The binder covers a largely helical surface on an antitoxin VbhA domain-containing protein from Mycobacteriales. Methionine, leucine, valine and alanine side chains make up much of this surface, with charged and polar residues around them. The binder is an 88-residue minibinder that lays its first helix across the site, with further contacts from its second and third helices.

Target sequence: MTDLRSEDQKVAAVNASMVMAGQPLSAEDEALLRRQFRSEVSADEAVLLVLEREGLGDSPRAHELRRRIAGVA

Starting binder sequence: SEEERDLMIAAATRWAVRFAAQLVKARRRGRPYSEEEIRRALSRAKPIFPEFLDELIDDLVDAIDAAAVDAPYADELRRIIREELRRQ

In silico complex, binder last:
């Protein structure tokens, strides 16, 4: 059984790091981290979602990530 | 732990993409950040993401390339980013 306090502690630790880097996480950002922690999204999917949210969804990197998520090399 | 590493990779990517967007936005407004301001921000992030410096460089460079800023400025940003994050 997964301890929800452990997930909360890990998300808080990531946010503390982001605060120190000058970019506090929003509630939407925390929700994405929790999905990643719960293995609901892969690392590639999480990065793609970040790119889309920041207006870089049409970038070459976003297109490459979509290809990796959807396909076989 | 592996879970914490994966969470920190996503955080580092978010930081890099948002920072690159801020640099581009400032350039487009005609008030680009100075080299010293850019280096200070990179130096602040460096000890927070020490295991992901190569990933930070890649993410920052990719975001700058995607933003289609003028070539001389893009060259300057890539130089600053690589120098500062590879220092030591």
């Amino acid at each position: 059984m997964t301890d929800l306090r452990s997930e909360d502690q890990k998300v808080a630790a990531v946010n503390a790091s982001m605060v120190m880097a000058g970019q506090p996480l929003s509630a939407e950002d925390e929700a994405l981290l929790r999905r990643q922690f719960r293995s609901e999204v892969s690392a590639d999917e999480a990065v793609l979602l970040v790119l889309e949210r920041e207006g870089l969804g049409d970038s070459p990197r976003a297109h490459e990530l979509r290809r990796r998520i959807a396909g076989v090399a | 732990s592996e879970e914490e590493r994966d969470l920190m990779i996503a955080a580092a990517t978010r930081w890099a993409v948002r920072f690159a967007a801020q640099l581009v936005k400032a350039r487009r407004r005609g008030r680009p950040y100075s080299e010293e301001e850019i280096r200070r921000a990179l130096s602040r992030a460096k000890p927070i993401f020490p295991e992901f410096l190569d990933e930070l460089i890649d993410d920052l460079v990719d975001a700058i390339d995607a933003a289609a800023v003028d070539a001389p400025y893009a060259d300057e940003l890539r130089r600053i980013i690589r120098e500062e994050l590879r220092r030591q």

All structures and effects described here come from computational prediction and assessment of the interface, not from experiment. Each design is built on the baseline, the best binder so far, and is compared with it. Changes always refer to binder residues.

## Design 1: L7N/R18W

Both changes are in the first helix, where L7 rests against target L33 and Q36, and R18 against target Q23 and E54. Predicted affinity decreases, so neither is kept. N7 lies near target K10, V14 and F37, while W18 hydrogen-bonds to Q23 but leaves E54. Binder W15 also loses its hold on Q23. Either change could be responsible, since one removes a hydrophobic side chain and the other a positive charge beside an acid.

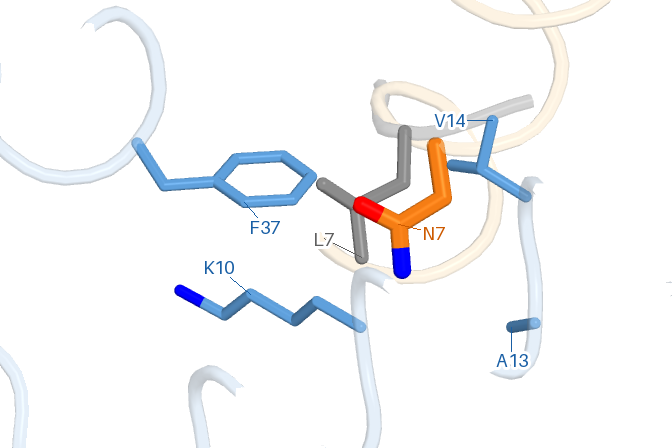
L7N beside target K10, A13, V14 and F37, with the old binder laid onto the new pose; the old side chain is gray, the new one orange and target residues blue. In every panel, a dashed line is a polar contact in that particular model; the text follows the consensus of the predictions, so the two can differ.

## Design 2: W15F

W15, in the first helix, contacts target M18, A21 and Q23, and hydrogen-bonds to Q23 and the backbone of A21. Phenylalanine is computed to be unfavorable, and the baseline stays. It lacks tryptophan's ring NH donor, but the modelled complex is too uncertain to assign contacts or a cause.

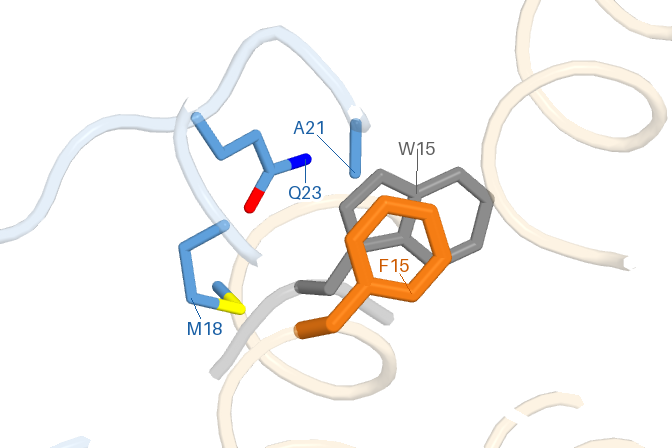
W15F with target M18, A21 and Q23.

## Design 3: R14I

R14, in the first helix, runs past target M18 and V50 and forms salt bridges with D29 and E54. With isoleucine, predicted affinity increases, and this design becomes the baseline. I14 sits among target M18, L25, L33 and V50, and binder R18 gains hydrogen bonds to Q23 and the P24 backbone. A branched hydrocarbon probably suits this nonpolar patch well enough to outweigh the lost salt bridges.

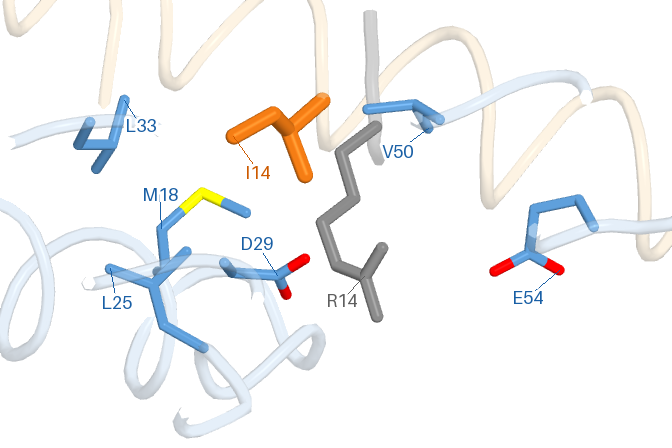
R14I among target M18, L25, D29, L33, V50 and E54.

## Design 4: W15F

The same change is now made alongside I14, where W15 still contacts target M18, A21 and Q23 and hydrogen-bonds to the A21 backbone. Predicted affinity decreases, and tryptophan stays. F15 has the same neighbors but cannot make that bond, and binder R18 loses its bond to Q23. These polar losses may account for the result in this background.

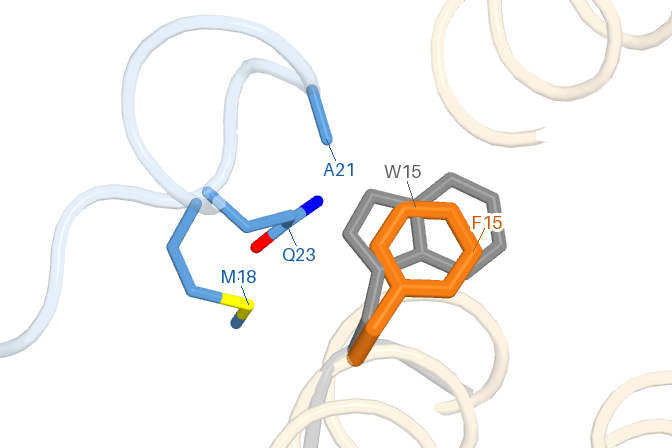
W15F next to target M18, A21 and Q23.

## Design 5: L7F

In the current baseline, L7 touches target L33 and F37. The larger phenylalanine is computed to be unfavorable and is dropped. F7 keeps both contacts and reaches target K10, whose salt bridge passes from binder E3 to E4. Binder A11 moves from target M18 to V14, and R18 loses its bond to Q23, suggesting that the ring disturbs the fit along the helix.

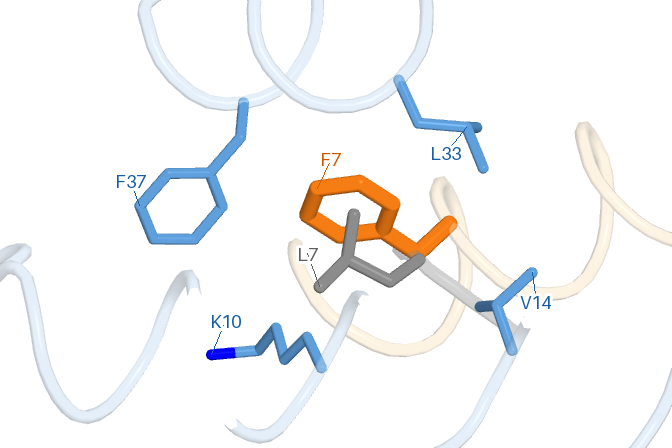
L7F with target K10, V14, L33 and F37.

## Design 6: R18Y

R18 now hydrogen-bonds to target Q23 and the P24 backbone, forms a salt bridge with D29 and touches E54. Tyrosine brings a large decrease in predicted affinity, so arginine remains. Y18 hydrogen-bonds to target D29 and R53 and lies against V50 and E54, but gives up the salt bridge and the bonds to the loop. With R14 already replaced, a positive charge here may matter especially to these target acids.

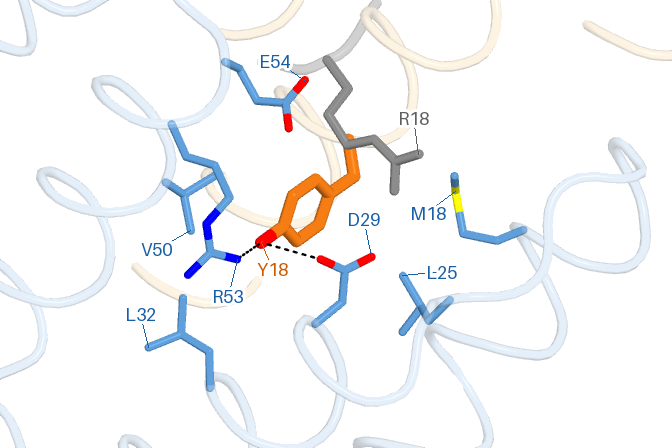
R18Y among target M18, L25, D29, L32, V50, R53 and E54.

## Design 7: F49L

F49, in the loop after the second helix, only grazes target M18 and A21. Predicted affinity is essentially unchanged with leucine, and the baseline keeps F49. L49 makes no consistent contact with the target, though binder I48 now reaches M18. Other contacts are traded nearby, and the ring appears to contribute little directly.

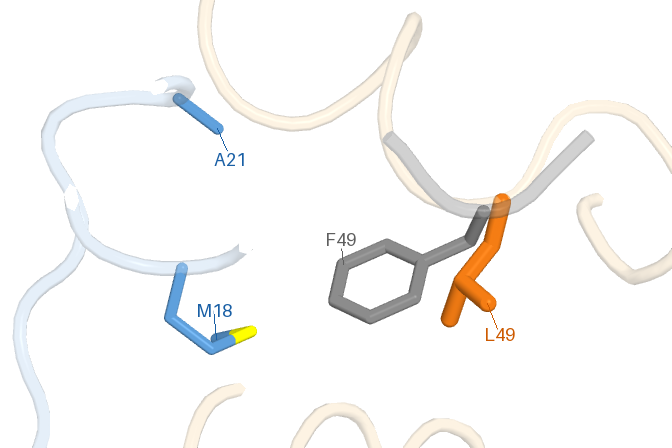
F49L near target M18 and A21.

## Design 8: I48D

I48, in the second helix, lies against target S17, M20 and A21. Aspartate is computed to be unfavorable and is not carried forward. D48 hydrogen-bonds to S17 but leaves M20 and A21, as does binder R44. The new bond probably cannot repay the loss of hydrophobic contact and the cost of placing a charge beside nonpolar groups.

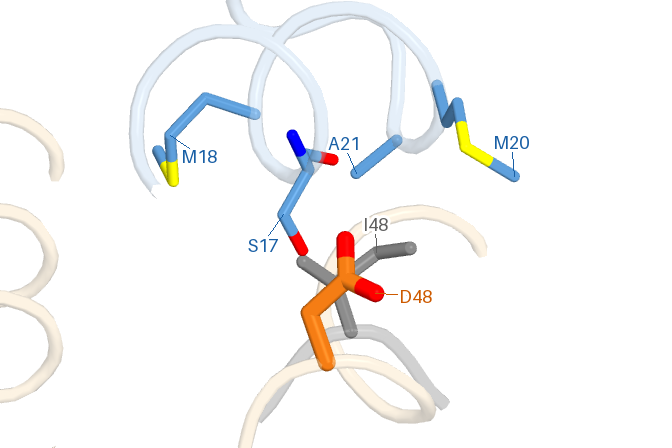
I48D with target S17, M18, M20 and A21.

## Design 9: L7F/F49Y

L7 contacts target L33 and F37, while F49 sits at the fringe of M18 and A21. Together the changes decrease predicted affinity, and the baseline holds. F7 additionally reaches target K10, V11 and V14, and Y49 only brushes M18. Binder A11 and I14 lose M18, and W15 loses its bond to A21. The result resembles L7F alone, though the tyrosine's share cannot be separated.

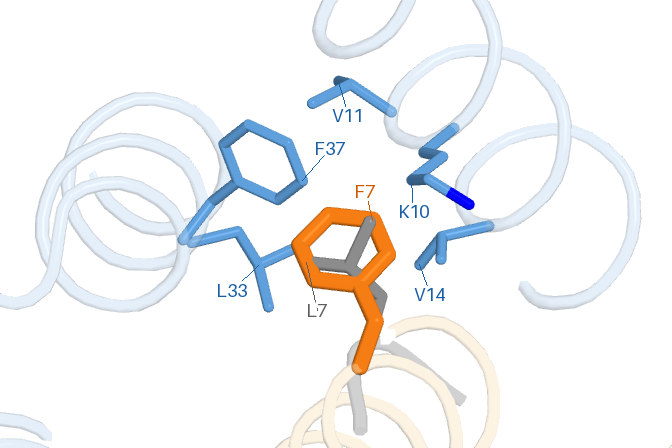
L7F beside target K10, V11, V14, L33 and F37.

## Design 10: I9R

I9 is in the first helix but has no lasting contact with the target. Arginine increases predicted affinity and joins I14 in the baseline. R9 forms a salt bridge with target D44, and binder D6 and T13 gain contacts with A43 and V50, while a few hydrophobic contacts elsewhere lapse. The long side chain seems to extend the interface usefully, despite coming near the positive charges of target R61 and R68.

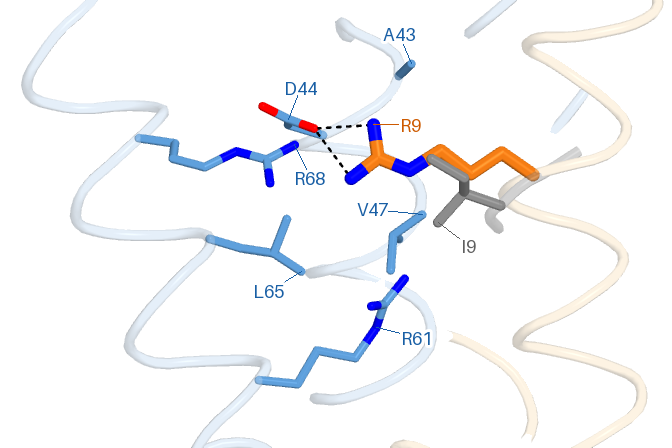
I9R with target A43, D44, V47, R61, L65 and R68, the old binder laid onto the new pose.

## Design 11: M8Q

M8, in the first helix, rests on target V14 and S17. Predicted affinity decreases with glutamine, so methionine is retained. Q8 makes only marginal contact with either residue. Although similar in length, its polar amide is probably a poorer partner for valine than methionine's nonpolar end.

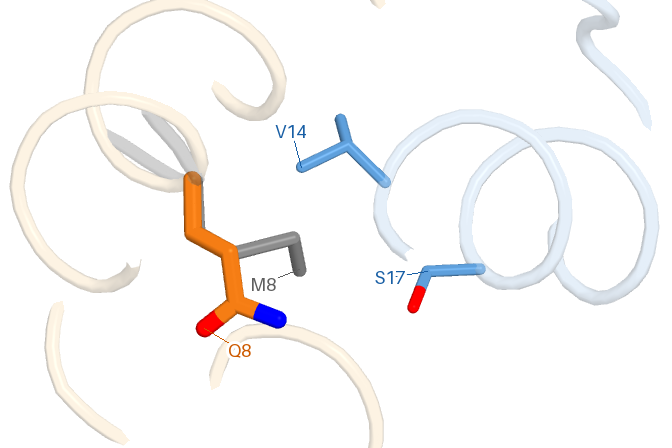
M8Q near target V14 and S17.

## Design 12: A45E

A45, in the second helix, makes light contact with target A21. Glutamate is computed to be strongly unfavorable and is discarded. E45 only skims target M18, A21 and Q23, and the binder settles in a different position, with D6 losing Q36 and A43, and L7 losing Q36. A larger, charged side chain with no positive partner may be hard to accommodate here.

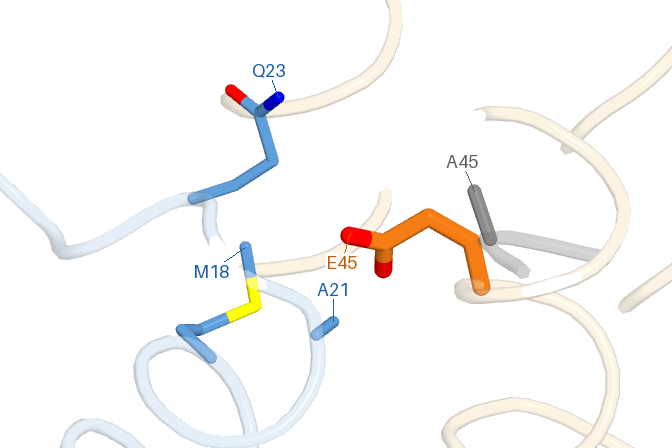
A45E beside target M18, A21 and Q23.

## Design 13: E3R/W15F

E3, near the start of the first helix, touches target F37. W15 contacts target M18, A21 and Q23 and hydrogen-bonds to the A21 backbone. The pair is computed to be favorable, and both changes enter the baseline. R3 stays against F37 and adds a hydrogen bond to its backbone, while F15 keeps the tryptophan's neighbors without the bond to A21. Arginine's reach and hydrogen-bond donors may help, but this comparison alone cannot divide the credit.

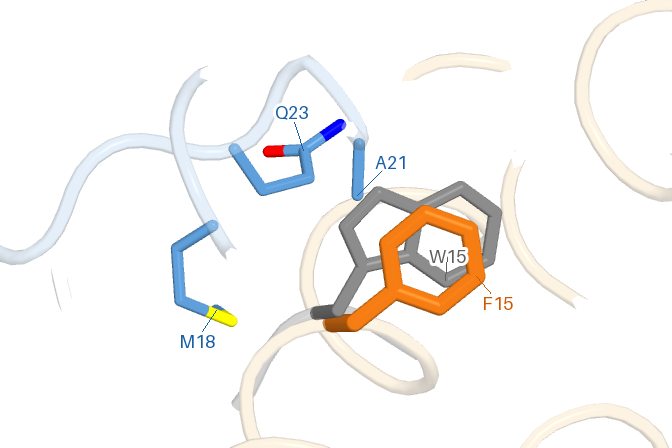
W15F against target M18, A21 and Q23.

## Design 14: D62N

D62, in the third helix, contacts target S59 and P60 and hydrogen-bonds to the R61 backbone. Predicted affinity decreases sharply with asparagine, and aspartate stays. N62 merely touches R61, and distant hydrogen bonds from binder R3 and D6 are also lost. Since the two side chains are nearly the same size, the likely cause is loss of the carboxylate, a strong acceptor for a backbone NH at the start of a target helix.

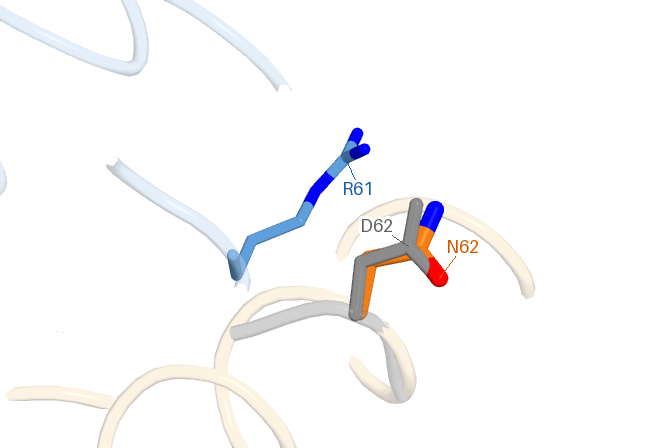
D62N near target R61, with the old binder laid onto the new pose.

## Design 15: L7R/I14M

L7 now nestles among target V14, L33, Q36 and F37, and I14 contacts M18, D29 and V50. The combination is computed to be highly unfavorable, and neither change is adopted. R7 finds no stable contact, and M14 touches D29, L33 and V50 but not M18. The binder is displaced, separating R3 from target F37 and breaking the D6 bond to Q36. A charge in leucine's mostly hydrophobic site is a plausible cause, but the methionine may contribute too.

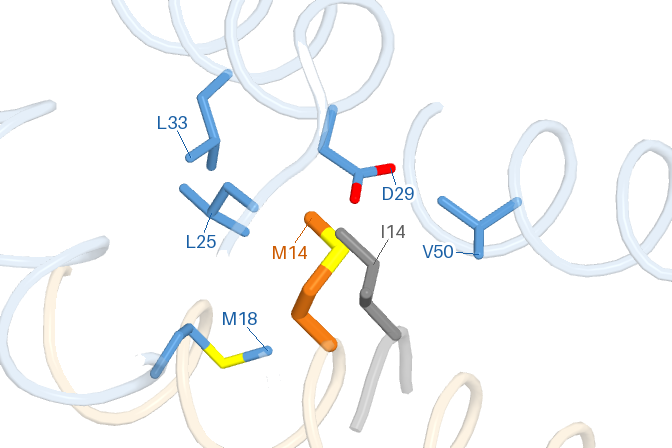
I14M among target M18, L25, D29, L33 and V50.

## Design 16: F15W

F15 contacts target M18, A21 and Q23, and this change restores the starting residue. Predicted affinity decreases, so phenylalanine stays. W15 regains the bond to the A21 backbone, but binder R18 loses Q23, D62 loses its bond to R61, and R9 comes close to that same target arginine. Phenylalanine is thus favored with R3 and R9 present, although tryptophan was favored before they arrived. The local contacts do not explain this reversal.

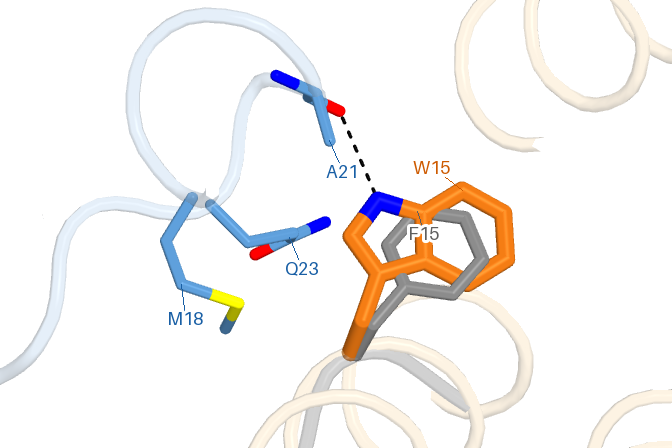
F15W with target M18, A21 and Q23.

## What the predictions favor

The best binder is design 13, which carries E3R/I9R/R14I/W15F and has much higher predicted affinity than the starting binder. Its interface is modelled with confidence.

Final binder sequence: SERERDLMRAAATIFAVRFAAQLVKARRRGRPYSEEEIRRALSRAKPIFPEFLDELIDDLVDAIDAAAVDAPYADELRRIIREELRRQ

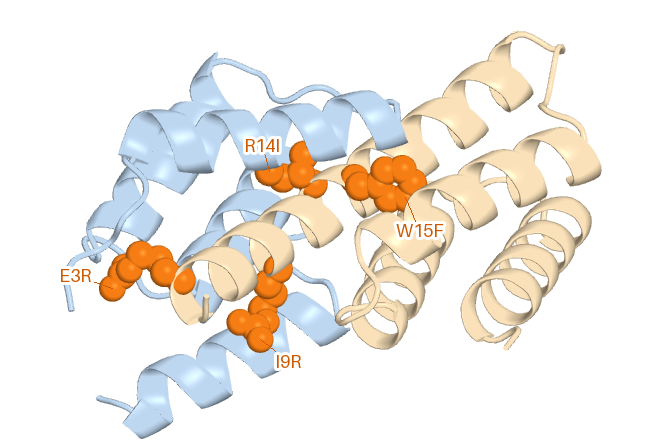
The whole final complex, with the target pale blue, the binder pale orange and side chains that differ from the start shown as orange spheres.

The predictions favor a hydrophobic center on the binder: L7 against target V14, L33 and F37, M8 against V14, I14 between M18 and V50, and I48 against M20 and A21. Position 15 holds an aromatic ring over target M18 and A21, with the better ring depending on the surrounding sequence. Position 49 tolerates either phenylalanine or leucine.

Around that center, the predictions favor well-placed charges. Binder R18 pairs with target D29 and E54, and D62 bonds to the R61 backbone while D59 pairs with its side chain. Arginine is favored at position 9, although in the final model it lies against target V47 without the earlier D44 salt bridge. R3 bonds to the target F37 backbone, but its own benefit is less certain.

The changes to avoid, by these predictions, are polar or charged replacements at binder positions 8 and 48, glutamate at 45, and loss of the charge at 18 or 62. Position 7 is best left as leucine: phenylalanine is computed to be unfavorable, as are the paired changes that put asparagine or arginine there.